Side-chain choices in a minibinder against a Bacillaceae group-specific protein

How does a small protein grip a surface that mixes greasy side chains, charged groups and an exposed strand edge? Every polar group it covers gives up water and needs something in return, and every nonpolar patch calls for a matching shape. That is the problem posed by our target, a group-specific protein from Bacillaceae.

Here is the target sequence: MFDPTVFENLKVVIEGALYDLDLEGKIVIIDRQDQVDLAKMGRHYHITFRDKSIDQIHTYIDLKMDLDNLVTELRDEEGNPGCVLEIGFVFKLESLDNCPMIQQILTTIWGETRGIQQEISFQYGSQDQYICNNKIVFHRLIHEDHIDDLLEMIDYIIDSIHQLHKVIL

And here is the 68-residue binder we start from: SERYRRLYREQWRVILRYIERRERGEELDPEIKAQLVRDVEEVNREFGVLDDFEVWIEGDSLIIRRLR

Co-folded model of the target and the binder:
């Protein structure tokens, strides 16, 4: 079999759901890139979007397939190939005082079994302005039988954007 | 849509030929990478979406960016 379907099926589901929301005027898709690392033999889909009415929060979904899973599917080997999924909510803060509240909001929405990682960066010498990437990390591979869960995930993403917006205003 | 499912499948089929060459030990020099770009662009042309995508090489990565 020469058509690896796991990555493509997950990609199409994610992209299609977001495209429908864009057509409905609920979000704006900013960028869509599919990358193939020809040296390390991995595949990466990255889509970035925002809520139509919320300029401050840029959201991304990353879907990655590593060499072992790619090889399993390419050679039609028995196995359960899957992808690594990551979601990030990116915005600026003038202080870190609300970071504990941000953590609580995301933990409440996504549950305690997913990792919530707040990556904070700043340029030394700048005004006190932090760039925060608030990541939802799934600790296991996402497979084709999780497609319905991916659709439900989109609703959680939208809810997350709205609740985070209330805190960063 | 079903059209984009077929498009992405055909793009991937093209890319797979180059992945298989790399897997067998062939180094993909710049000329081969440029041909990969052209082959993906030909798939896009056959599907009538050539202007909807940018395709290029960045270091050791093939990038396909959807514009529309």
């Amino acid at each position: 079999m020469f058509d690896p379907t796991v990555f493509e099926n997950l990609k199409v589901v994610i992209e299609g759901a977001l495209y429908d929301l864009d057509l409905e005027g609920k979000i704006v898709i900013i960028d869509r890139q599919d990358q193939v690392d020809l040296a390390k033999m991995g595949r990466h889909y990255h889509i970035t979007f925002r809520d139509k009415s919320i300029d401050q929060i840029h959201t991304y979904i990353d879907l990655k397939m590593d060499l072992d899973n790619l090889v399993t599917e390419l050679r039609d080997e028995e196995g359960n190939p899957g992808c690594v999924l990551e979601i990030g909510f990116v915005f600026k803060l003038e202080s870190l005082d609300n970071c504990p509240m941000i953590q609580q909001i995301l933990t409440t929405i996504w549950g305690e079994t997913r990792g919530i990682q707040q990556e904070i960066s700043f340029q030394y010498g700048s005004q006190d302005q932090y760039i925060c990437n608030n990541k939802i990390v799934f600790h296991r591979l996402i497979h084709e039988d999780h497609i319905d869960d991916l659709l439900e995930m989109i609703d959680y993403i939208i809810d997350s954007i709205h609740q985070l917006h209330k805190v960063i205003l | 849509s079903e059209r984009y499912r077929r498009l992405y499948r055909e793009q991937w089929r093209v890319i797979l030929r180059y992945i298989e060459r790399r897997e067998r030990g062939e180094e993909l020099d710049p000329e081969i990478k440029a041909q990969l770009v052209r082959d993906v662009e030909e798939v896009n042309r056959e599907f009538g979406v050539l202007d909807d995508f940018e395709v290029w090489i960045e270091g050791d990565s093939l990038i396909i960016r959807r514009l529309r």

Every structure and every effect on binding described here comes from computational prediction, with no laboratory measurement behind it.

In the starting model, the binder lays its first helix across the target and pairs its second strand with the target's strand edge. Each trial mutates the best design so far, which we call the incumbent.

Trial 1. In the L36I variant, the predicted bond with the target is far weaker than in the starting design. L36, in the binder's second helix, rests against target L38. Isoleucine is just as greasy but branches closer to the backbone, and with it the binder has no reliable placement, so shape probably matters here. The leucine stays.

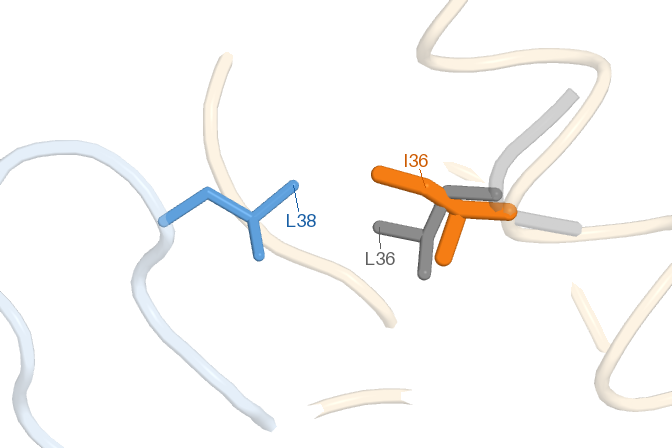
L36I beside target L38, with the old side chain in gray, the new one in orange and the target in blue. Dashes in these pictures mark polar contacts in a single prediction; some don't hold up in repeat predictions, and the text doesn't count them.

Trial 2. After I15F, the binder is expected to hold the target far more loosely than the incumbent does. I15, in the first helix, meets target V36. With phenylalanine no convincing complex emerges, perhaps because the ring is too bulky for that space.

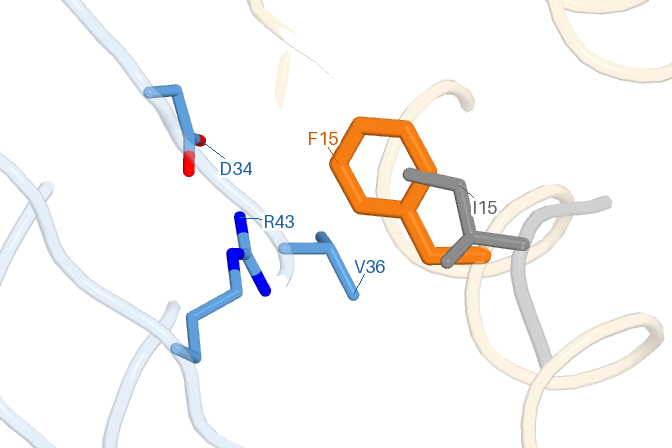
I15F with target D34, V36 and R43.

Trial 3. As for I64A, this binder is predicted to bind far more loosely. I64, in the second strand, makes a backbone hydrogen bond with target D34. Alanine could make that bond too, yet the docking becomes uncertain. The likely losses are isoleucine's bulk and its preference for strands.

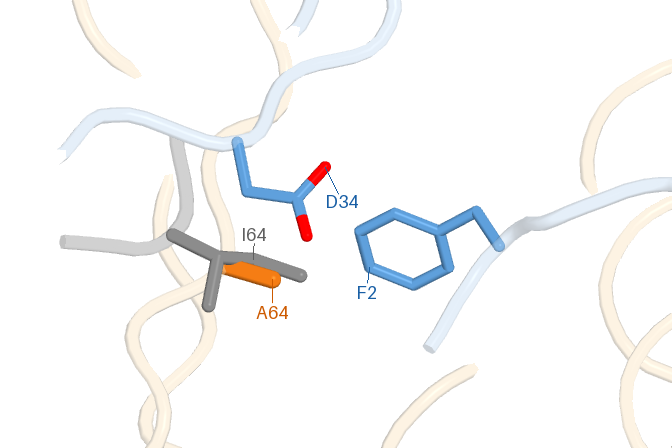
I64A with target F2 and D34.

Trial 4. In the variant combining I15M and L62F, the modelled association is weaker than in the incumbent. Both original residues engage target V36, I15 through packing and L62, in the second strand, through a backbone hydrogen bond. The variant has no dependable arrangement on the target, and we cannot divide the blame between its mutations.

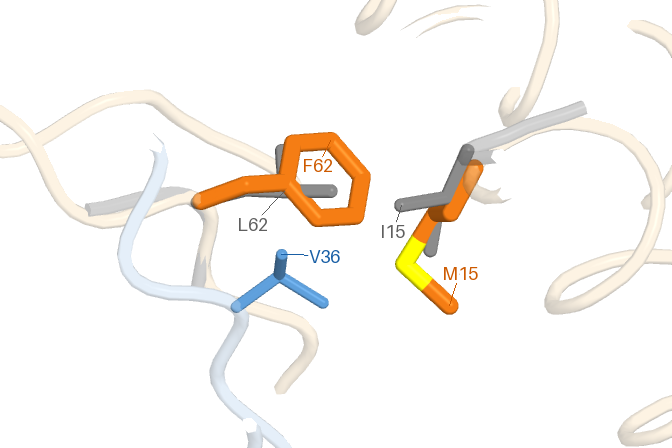
I15M and L62F around target V36.

Trial 5. After R66P, the computed hold is looser than the incumbent's. R66, in the second strand, forms a salt bridge with target E15 and a backbone hydrogen bond with target R32. Proline has neither a charge nor a backbone amide hydrogen, which may be why the binder's position becomes unclear.

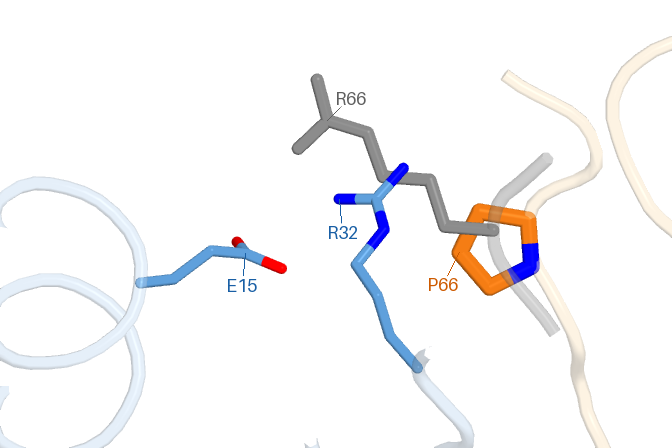
R66P with target E15 and R32.

Trial 6. With D60I, predicted binding is far looser. D60, in a binder loop, touches target A39 and shares a backbone hydrogen bond with target L38. Isoleucine leaves no trustworthy complex to inspect. Aspartate suits tight turns, so a plausible reading is that it shapes this loop for pairing. The starting design is still the incumbent.

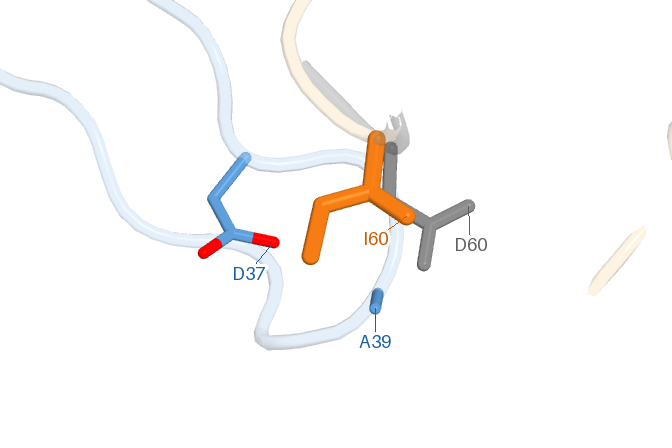
D60I with target D37 and A39.

Trial 7. In the R9A variant, the predicted bond is far stronger than in the incumbent. R9, in the first helix, forms a salt bridge with target D3, whereas alanine makes no consistent contact. The contacts alone do not explain the gain. Alanine may steady the helix or relieve crowding. This variant becomes the incumbent.

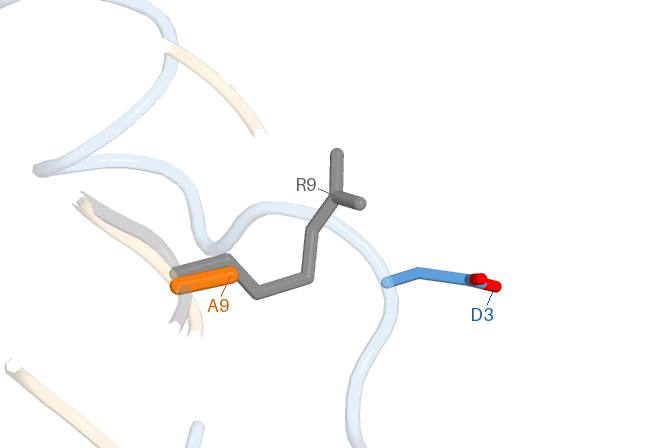
R9A beside target D3.

Trial 8. After I64V, the binder is expected to grip more loosely than the new incumbent. The backbone hydrogen bond to target D34 survives, and valine is comfortable in strands. Since alanine also loses here, side-chain volume seems to count beyond strand preference. We keep isoleucine.

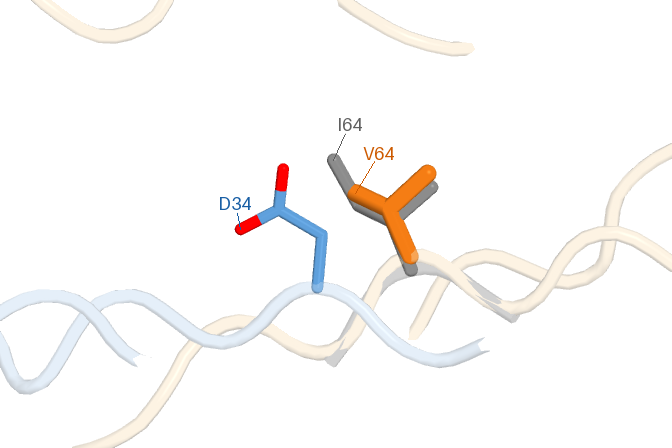
I64V beside target D34.

Trial 9. For R5K together with E23A, both in the first helix, the prediction is tighter binding. Lysine keeps arginine's contact with target V12, while position 23 gives up a salt bridge with target R75 and lies against target M41. Elsewhere, binder A9 now reaches target P4, and binder W12 adds target F2 and V36. The helix may be seating more snugly, though neither mutation can take the credit alone. Both join the incumbent.

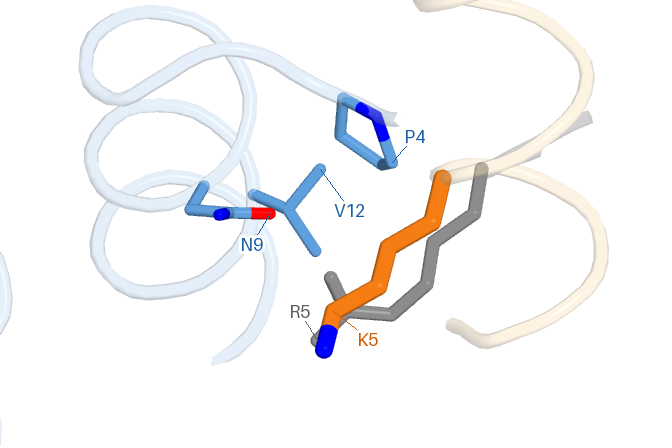
R5K with target P4, N9 and V12.

Trial 10. In the L28P variant, the computed bond is far weaker than in the incumbent. L28 reaches from a binder loop to target L38, and with proline the complex is no longer well defined. Proline probably both removes that nonpolar cover and constrains the loop.

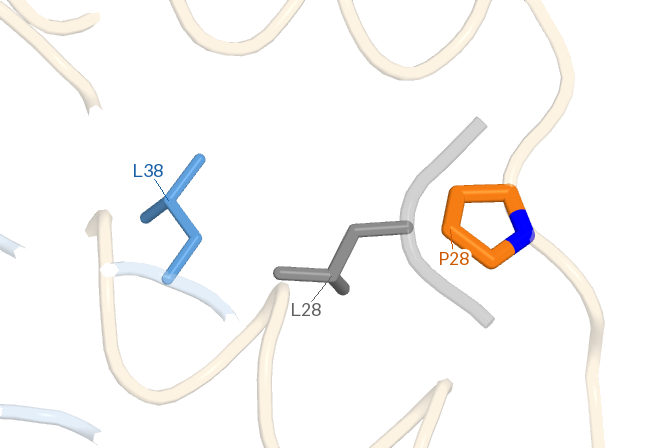
L28P beside target L38.

Trial 11. After R13E and I19A, both in the first helix, the modelled hold is far looser than the incumbent's. Position 13 still touches target F2, and position 19 target M41. However, binder Y8, A9 and L16 lose their packing against target E15, P4 and F2, respectively. New contacts, from binder W12 to target M41 and binder R68 to target R32, apparently do not compensate. This suggests a shifted helix, which either mutation could cause.

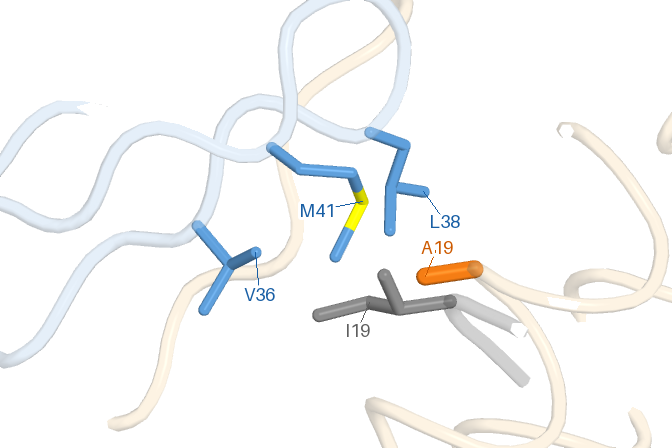
I19A with target V36, L38 and M41.

Trial 12. With I19L, the binder is predicted to bind about as well as the incumbent. Leucine keeps the contact with target M41 and adds target V36 and L38, while binder W12 loses touch with target E8. The changes may offset each other, so a longer reach is no guarantee of a gain. I19 stays.

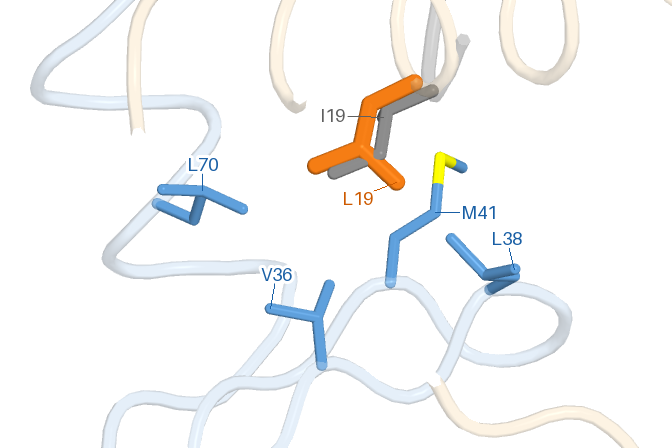
I19L with target V36, L38, M41 and L70.

Trial 13. In the K5G variant, the expected bond is weaker than in the incumbent. Lysine lies against target V12, which glycine only grazes, although binder I19 picks up target V36. Lost packing and a floppier helix are both plausible causes.

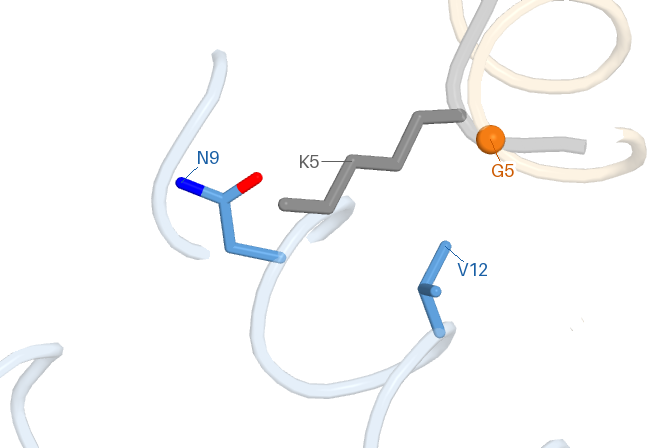
K5G with target N9 and V12.

Trial 14. After S61I, the binder is predicted to hold on more tightly than the incumbent does. S61, in the second strand, hydrogen-bonds to target Q35. Isoleucine gives up that bond but lies across both Q35 and D37 of the target. Its broader surface and its liking for strands probably outweigh the loss. The incumbent takes on this mutation.

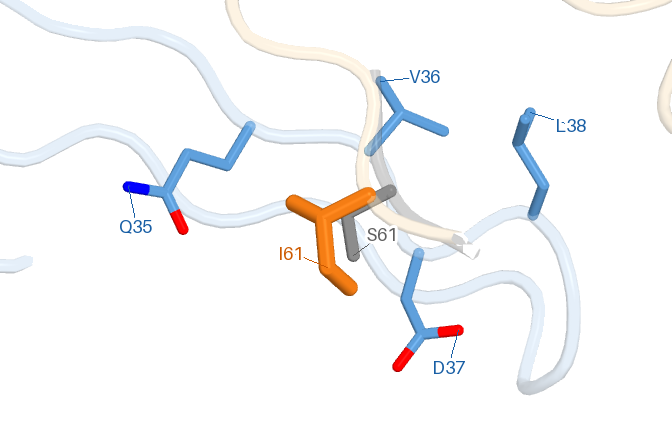
S61I with target Q35, V36, D37 and L38.

Trial 15. As for R22K, computed binding is much like the incumbent's. Arginine, in the first helix, touches target A39, and lysine touches the neighboring L38 instead. Either long, positive side chain seems to serve, and R22 remains.

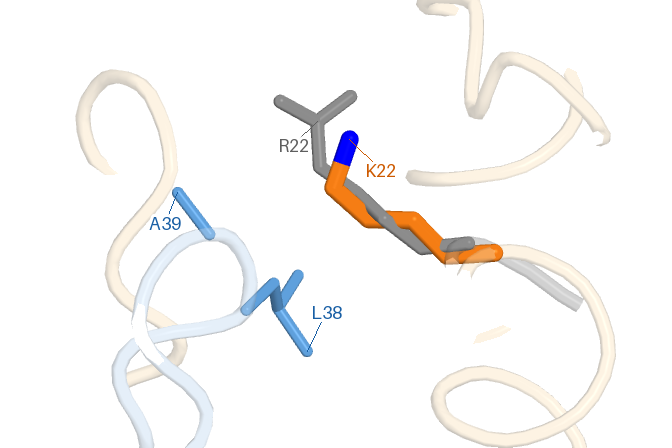
R22K with target L38 and A39.

Trial 16. In the variant with R13I and A23L, the predicted bond is far weaker than in the incumbent. Binder R13 meets target F2 and binder A23 meets target M41, but the variant cannot be placed with any certainty. Isoleucine may fit the helix poorly, or leucine may crowd M41; this pair cannot tell us which. Neither is kept.

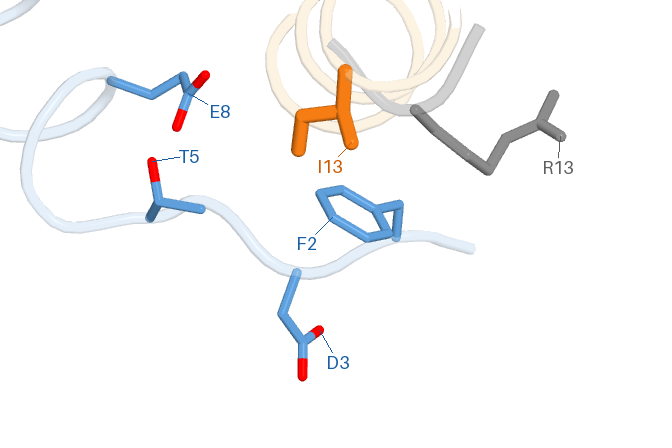
R13I, laid onto the earlier design's pose, with target F2, D3, T5 and E8.

The best design overall is therefore the one from trial 14, carrying R5K, R9A, E23A and S61I. Its interface is modelled with confidence, and its predicted binding is far better than the starting design's.

Here is its sequence: SERYKRLYAEQWRVILRYIERRARGEELDPEIKAQLVRDVEEVNREFGVLDDFEVWIEGDILIIRRLR

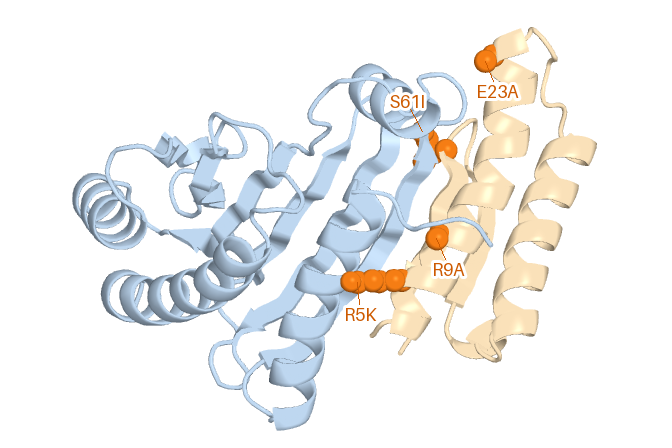
The whole final complex, with the target in pale blue, the binder in pale orange and side chains that differ from the start as orange spheres.

So what does this target want? The predictions favor a binder whose backbone at positions 60, 62, 64 and 66 pairs with target L38, V36, D34 and R32. Along that stretch they prefer aspartate at 60, isoleucine at 61 and 64, and arginine at 66, within reach of target E15. They also favor well-fitted aliphatic cover: leucines at 28 and 36 for target L38, isoleucine at 15 for target V36, and isoleucine or leucine at 19 for target M41.

On the binder's first helix, the aromatic Y8 and W12 make broad contacts, though no trial tests them. The predictions favor a small residue at 9, favor lysine at 5 and alanine at 23 as a pair, and accept arginine or lysine at 22. They argue against proline at 28 or 66, glycine at 5, a bulky ring at 15, isoleucine at 36 or 60, and a smaller side chain at 64.